Student: One arginine in this site is held between glutamates of the starting design, a helical minibinder of 66 residues. The target is a TrkA family potassium uptake protein from Eubacteriales, possibly just one domain of it.

Target: MKRKEFVVFGVGDFGMYVAKTLANSGATVMVVDKDEERLEQIASEVTHTICADATNPEAVKQLGIGNYDGAIIGIGRSLETSALITMQLKELNVPFIMAKASTDMEGRILSRIGADKVIFPDRAMGIRVGNDIMNGNYFEAIELSDEYSIVDMAVPSNWAGKTLEQLNIRSRYGISIIGIRGLEETNVNPPASYALHPQDVLIVLGHNTEIQKLREMTNYK

Starting binder: DKIEKILEEIVKILKKLFKESPEMAKEALKIIKKFIKENKGLTEEDLEKLLAKVRKVLKKAKEESQ

Co-folded model of the target and the binder:
């Protein structure tokens, strides 16, 4: 079976996790960065690490990546660097080039230079966080399906000081508390006698509509 | 439509500069990056000004290569 081969330019957070995910999926992964310390942090998790200045066309040619299946440019806020790398990769006939961009105009330029896919991970995350803040959802959410999720939520003020038994939450609210994150530890199977503290964070499983109703309760004055 | 044609011309110049002098392509790209940062809502008029700046880099590169 022929393994896929990818090169990742830049190991900031985005590039690092792309590289790790590709490697964990069985791909050959080369990582290129100017910072040797960043490379050392990922070296045991990828196939090759190269300390090089990828804006130098000769350095990129010497990587030997002309037969690679694709390249990912994870360098943020440096249009000049990303564009130079993209142009060099096009000269090497790399068949798939994905580039991170910060603005729509930068993305349009990178696409016309030759990037096959332009992504805006910071934009997407910023929109999600802003929506979560306005909805009072400061915590992570895991969607299990189109209909069900696991979410963190704050303890509603009218629940504080009461036990799970007193609140009878499943019967009254149609959701399941699968854990409580307290000050010291997370209790994944809280006893019915556990009294909720105002600073607890509830880990809730339920239908999205029931979760939404519950979150609106915590946002009321 | 005119915005697309201006972008095509800018990219053509960038590719030409890259083939002749990657350092001059880098200079042009720094100018493009700065211009985009300073000019929110890039209109056709803004892109014409940017194209003129990029063309100056190409002219400079030709003068320095003689």
């Amino acid at each position: 079976m022929k393994r896929k081969e990818f090169v990742v330019f830049g190991v900031g957070d985005f590039g690092m996790y792309v590289a790790k995910t590709l490697a964990n999926s069985g791909a050959t992964v080369m990582v290129v960065d100017k910072d040797e310390e960043r490379l050392e942090q990922i070296a045991s998790e990828v196939t090759h690490t190269i300390c090089a200045d990828a804006t130098n066309p000769e350095a990129v040619k010497q990587l030997g990546i002309g037969n690679y299946d694709g390249a990912i440019i994870g360098i943020g806020r440096s249009l000049e660097t990303s564009a130079l790398i993209t142009m060099q990769l096009k000269e090497l006939n790399v068949p798939f080039i994905m580039a991170k961009a910060s603005t729509d105009m930068e993305g349009r330029i990178l696409s016309r230079i030759g990037a096959d896919k332009v992504i805006f991970p910071d934009r997407a995350m910023g929109i999600r966080v802003g929506n979560d803040i306005m909805n009072g959802n400061y915590f992570e959410a895991i969607e299990l399906s189109d209909e069900y999720s696991i979410v963190d939520m704050a303890v509603p003020s009218n629940w504080a000081g009461k036990t799970l038994e007193q609140l009878n939450i499943r019967s009254r609210y149609g959701i399941s508390i699968i854990g409580i994150r307290g000050l010291e530890e997370t209790n994944v199977n809280p006893p019915a006698s556990y009294a909720l503290h105002p600073q607890d964070v509830l880990i809730v499983l339920g239908h999205n509509t029931e979760i939404q109703k519950l979150r609106e309760m915590t946002n009321y004055k | 439509d005119k915005i697309e044609k201006i972008l095509e011309e800018i990219v053509k110049i960038l590719k030409k500069l890259f083939k002749e002098s990657p350092e001059m392509a880098k200079e042009a790209l720094k100018i493009i990056k700065k211009f985009i940062k300073e000019n929110k809502g890039l209109t056709e008029e803004d892109l014409e000004k940017l194209l003129a700046k990029v063309r100056k880099v190409l002219k400079k590169a030709k003068e320095e290569s003689q």

What surrounds that arginine?

Tutor: That is target R112, salt-bridged to binder E4 and E8. The target also offers positive R108, negative E80 and a hydrophobic surface including L84, M87, M105 and I113. Every structure and outcome here is computed rather than measured, so treat the effects on binding as plausible guesses.

Student: The first step changes the binder from L to R at position 14 and K to I at position 30. What happens?

Tutor: It becomes a much poorer predicted binder, with no reliable placement on the target. Binder L14 originally grazes target M87 and I113, while K30 rests against target E80. Arginine may be unwelcome among those hydrophobic neighbours, but the effects aren't separated.

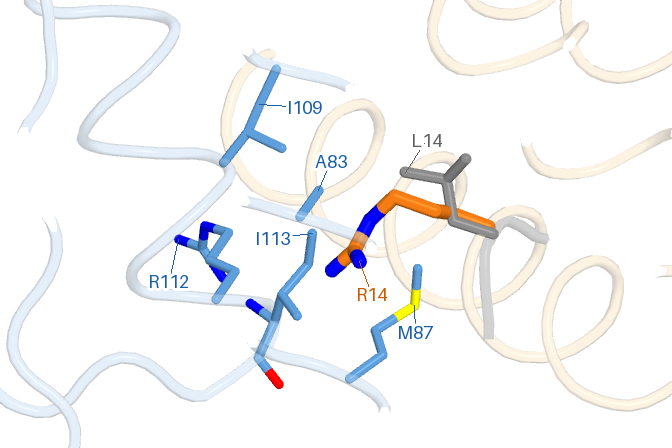
L to R at binder position 14, overlaid on the earlier pose, with the old side chain gray, the new one orange and target residues including M87 and I113 blue. Only one of the repeated predictions is pictured each time, with dashes for its possible hydrogen bonds; some don't hold up in repeat predictions, and the text doesn't count them.

Student: What about F to L at position 18, L to Y at 29 and K to G at 30?

Tutor: The modelled interaction gets far weaker, and the docking is uncertain. Binder F18 and L29 normally cover the patch around target L84. Resizing them could spoil that fit, and glycine may loosen the second helix.

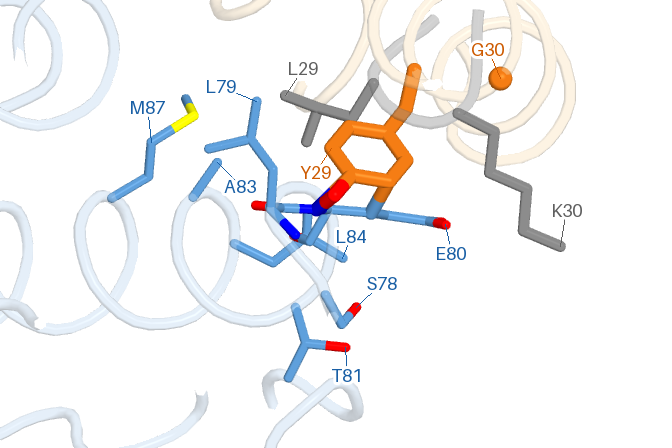
L to Y at position 29 and K to G at 30, with target E80, A83 and L84.

Student: And F to V at position 18 with I to W at 36?

Tutor: That is a much poorer predicted binder, lacking a dependable pose. Valine probably cannot span the target from P57 to E91 as F18 does, while tryptophan may crowd target M105, which I36 touches.

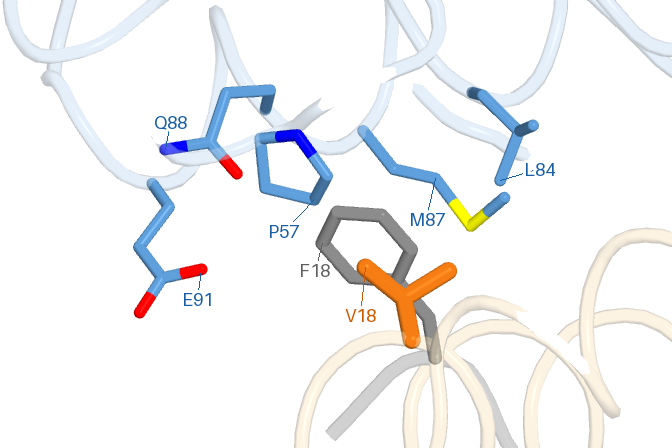
F to V at position 18, with target P57, L84, M87, Q88 and E91.

Student: Next come E to K at position 4, K to E at 15 and L to K at 42.

Tutor: Predicted binding weakens greatly, and no clear arrangement emerges. Binder E4 pairs with target R108 and R112, which would likely repel lysine. The other substitutions may disturb K15's contact with target I113 and L42's with target M105.

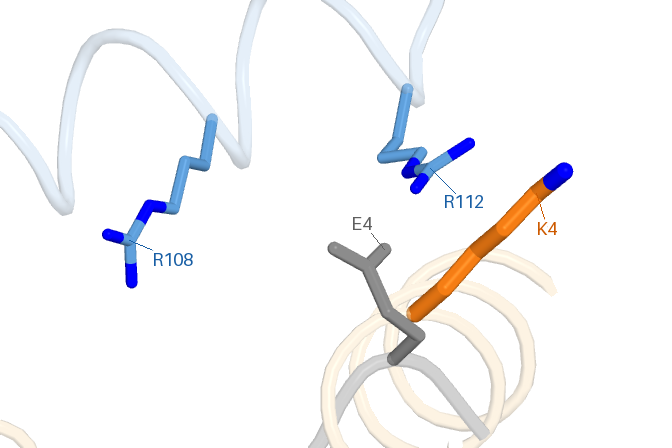
E to K at position 4, with target R108 and R112.

Student: How do E to K at position 9 and K to R at 33 fare?

Tutor: The modelled interaction is about unchanged, so the start remains the running best. Position 9 makes no lasting contact either way. Binder R33 keeps the salt bridge to target E80, trading lysine's hydrogen bond to the R77 backbone for contact with target L79.

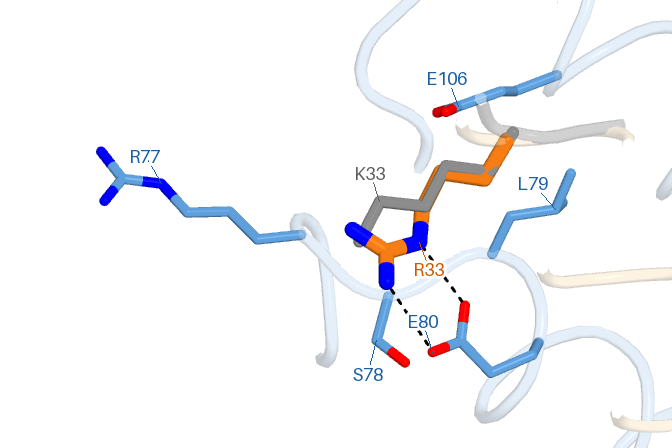
K to R at position 33, with target R77, L79 and E80.

Student: What of E to D at position 8 and K to I at 30?

Tutor: This is a better predicted binder and becomes the running best. Binder D8 retains the salt bridge to target R112, and I30 still lies against target E80. Binder L7 now reaches R112 and K26 reaches E80, though K33 loses its backbone hydrogen bond. The fit may be snugger, but neither substitution earns the credit alone. Since I30 is tolerated here, R14 looks the likelier culprit in the first step.

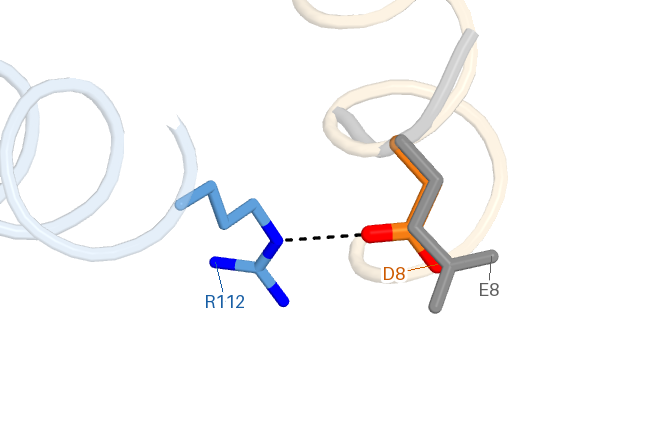
E to D at position 8, with target R112.

Student: Building on that, what do P to V at position 22 and K to R at 26 do?

Tutor: Predicted binding stays about level, and neither is kept. Valine meets target P57 just as proline does. Arginine adds target T55 to the existing contacts with E80 and L84, without evident benefit.

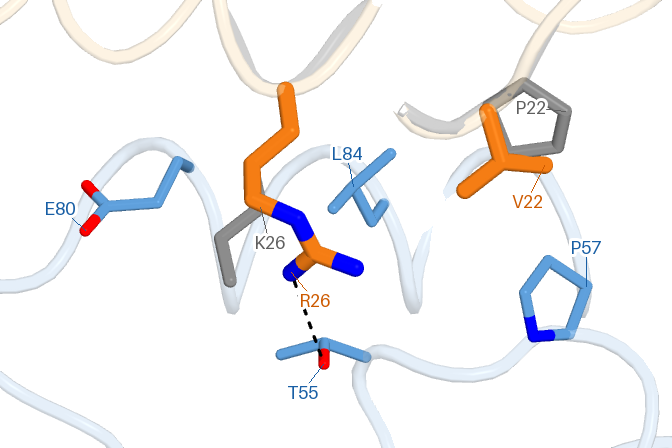
K to R at position 26 and P to V at 22, with target T55, P57, E80 and L84.

Student: Then L to I at position 14, F to Y at 18 and E to A at 23?

Tutor: It is a comparable predicted binder, so the running best stands. Binder I14 settles against target M87. Y18 keeps much of the ring's packing and hydrogen-bonds to target Q88, but loses E91. Position 23 stays off the interface. Binder K15 also bonds to the backbone of target R112 and I32 meets target L79, yet these additions bring no clear gain.

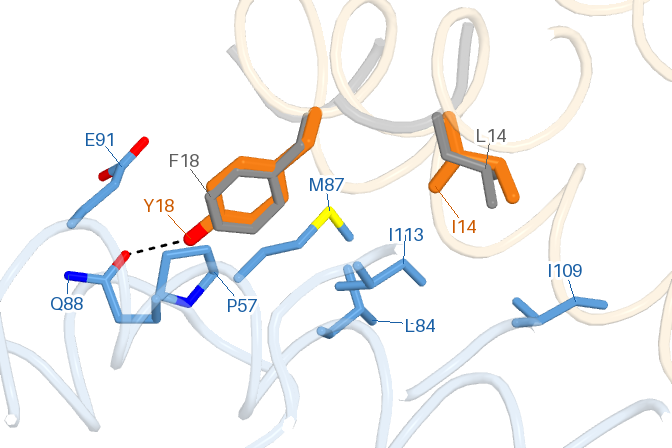
F to Y at position 18 and L to I at 14, with target P57, M87 and Q88.

Student: Consider L to E at position 7, V to Y at 11 and L to R at 29.

Tutor: The modelled interaction gets much weaker, leaving no trustworthy pose. Binder L7 ordinarily lies on target M105, and L29 on target A83 and L84, so charges there probably lose water without enough compensation. Tyrosine may also be too large for V11's place against target R112 and I113.

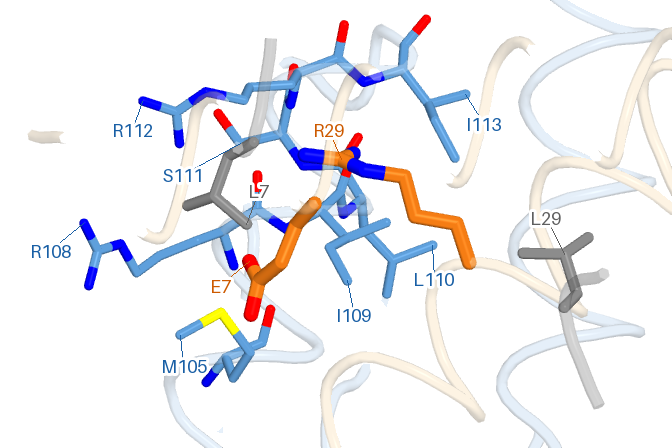
L to R at position 29 and L to E at 7, overlaid on the earlier pose, with target M105, R108 and R112.

Student: What follows from E to R at position 4, L to V at 14 and P to S at 22?

Tutor: The result is a poorer predicted binder. Binder V14 contacts target M87 and S22 still meets target P57. Position 4, however, exchanges its salt bridges for a positive charge near target R112, making repulsion a plausible cause.

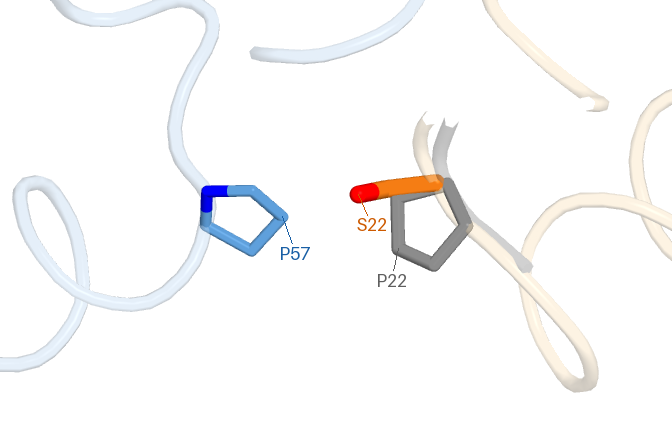
P to S at position 22, with target P57.

Student: And V to E at position 11 with I to Y at 32?

Tutor: Here the modelled interaction gets weaker. Binder E11 gains a salt bridge to target R112 but leaves I113. Unlike the loosely engaged I32, Y32 presses on target L79, M105 and I109 and hydrogen-bonds to the M105 backbone. Meanwhile binder L7 and L47 lose M105, and L7 also loses target R108, so the new contacts may displace more useful ones.

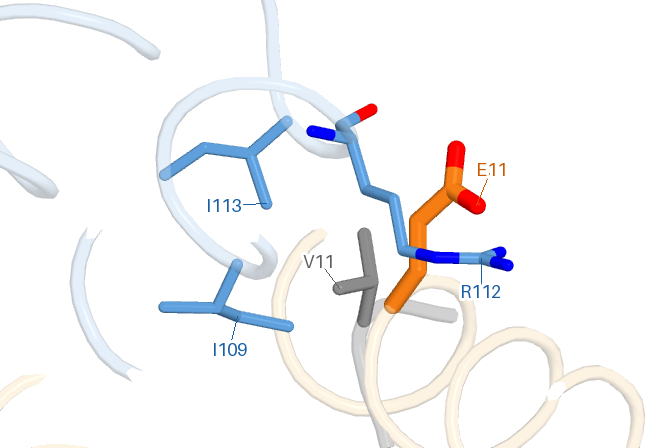
V to E at position 11, with target I109, R112 and I113.

Student: How about E to Q at position 4 and L to M at 14?

Tutor: They make a far poorer predicted binder. Glutamine hydrogen-bonds to target R108 and R112 in place of the salt bridges, and methionine only brushes target M87. Binder K26 and L47 also lose contacts. The missing charge may matter, but reversing it in an earlier step costs less, so methionine is suspect too.

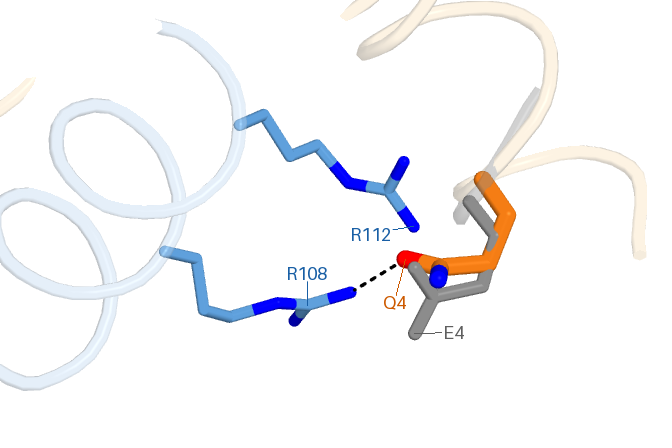
E to Q at position 4, with target R108 and R112.

Student: Now L to M at position 14, K to Y at 19 and I to L at 32?

Tutor: Predicted binding falls steeply, with no settled placement. Tyrosine cannot keep binder K19's salt bridge to target E91, and leucine reshapes a light contact with target L79 and I109. M14 appears in another large loss, which is suggestive without isolating it.

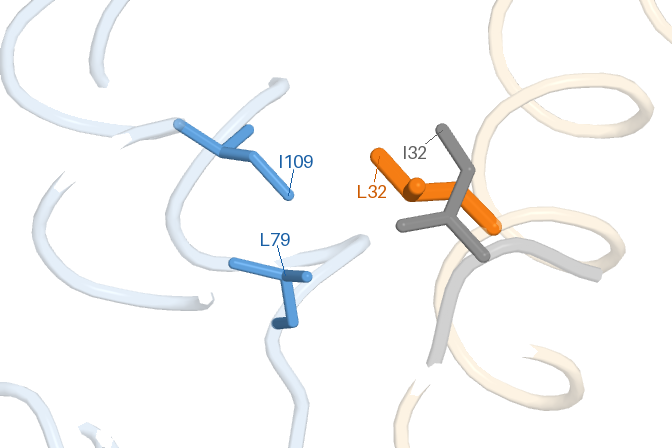
I to L at position 32, with target L79 and I109.

Student: What comes of L to I at position 14, K to R at 33 and K to E at 37?

Tutor: The modelled interaction gets stronger, and all three join the running best. Binder I14 sits against target M87, which leucine only skims. R33 keeps target L79 and the E80 salt bridge while adding S78. Binder K15 again bonds to the R112 backbone, and I32 meets L79. Position 37 makes no steady target contact, though glutamate might stabilize the helix by pairing with R33 a turn away. I14 and R33 each appear in earlier neutral steps, so the contacts don't fully explain the gain.

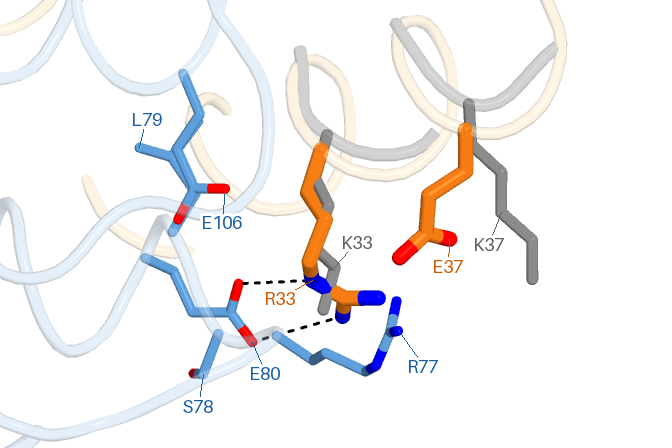
K to R at position 33 and K to E at 37, with target S78, L79 and E80.

Student: From there, I to F at position 30 and I to R at 36?

Tutor: A much poorer predicted binder results, without a convincing pose. Arginine replaces a hydrophobic partner of target M105, probably a bad exchange, and phenylalanine may fit awkwardly where I30 meets target E80.

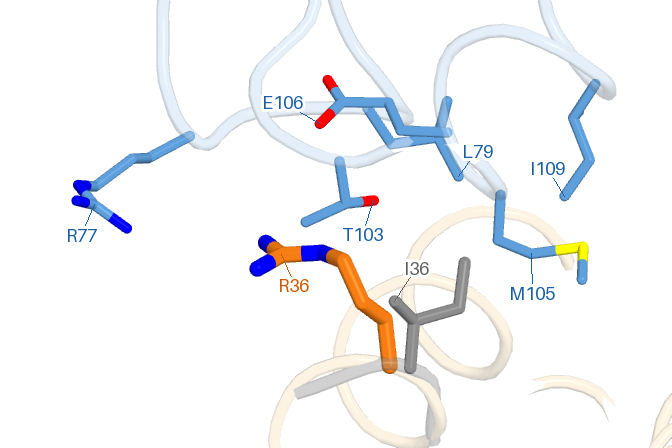
I to R at position 36, overlaid on the earlier pose, with target R77, L79 and M105.

Student: What about F to V at position 18 and I to A at 30?

Tutor: The modelled interaction weakens sharply. Of the ring's broad footprint, valine retains only target M87, and alanine hardly reaches target E80. Binder K15 also lets go of target R112 and I113. Lost packing is the likely cause, consistent with the earlier step containing V18.

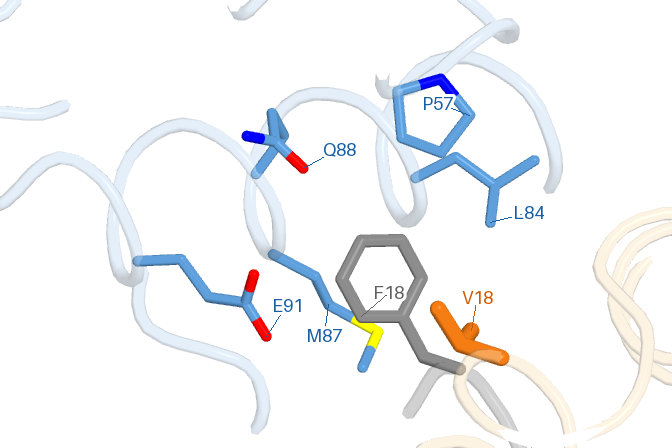
F to V at position 18, with target P57, L84 and M87.

Student: And L to D at position 7 with K to E at 15?

Tutor: That is a poorer predicted binder. Binder D7 forms a salt bridge with target R108 but abandons M105, and E4 loses its own bridge to R108. E15 loses the backbone hydrogen bond to target R112 and scarcely meets I113. New packing elsewhere apparently fails to compensate.

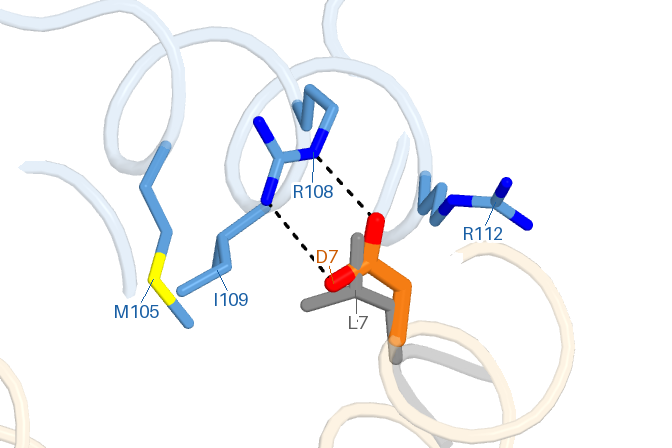
L to D at position 7, with target M105, R108 and R112.

Student: Which design is best overall?

Tutor: The one carrying E to D at position 8, L to I at 14, K to I at 30, K to R at 33 and K to E at 37. It is a far better predicted binder than the start, with a confidently modelled interface.

Final binder: DKIEKILDEIVKIIKKLFKESPEMAKEALIIIRKFIEENKGLTEEDLEKLLAKVRKVLKKAKEESQ

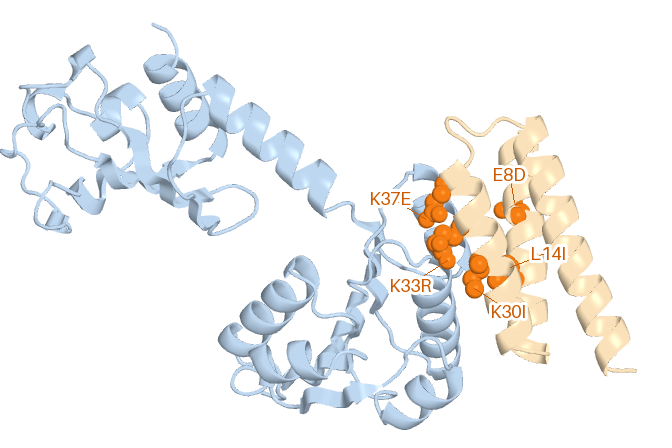
The final complex, with the target pale blue, the binder pale orange and the substituted side chains as orange spheres.

Student: So what does this target want from a binder?

Tutor: The predictions favor acidic residues at binder positions 4 and 8 facing the target's R108 and R112, lysine at 15 for the R112 backbone, and a positive residue at 33 for target E80. They favor an aromatic ring at 18 over target P57, L84 and M87, isoleucine at 14 and 30, and aliphatic side chains at 7, 11, 29, 32, 36 and 42.

Because the substitutions come in groups, these preferences are inferences. The predictions disfavor shrinking 18, putting methionine or arginine at 14, removing the negative charge at 4, and trading hydrophobic packing for charge at 7, 11, 29 or 36, even where a new salt bridge forms.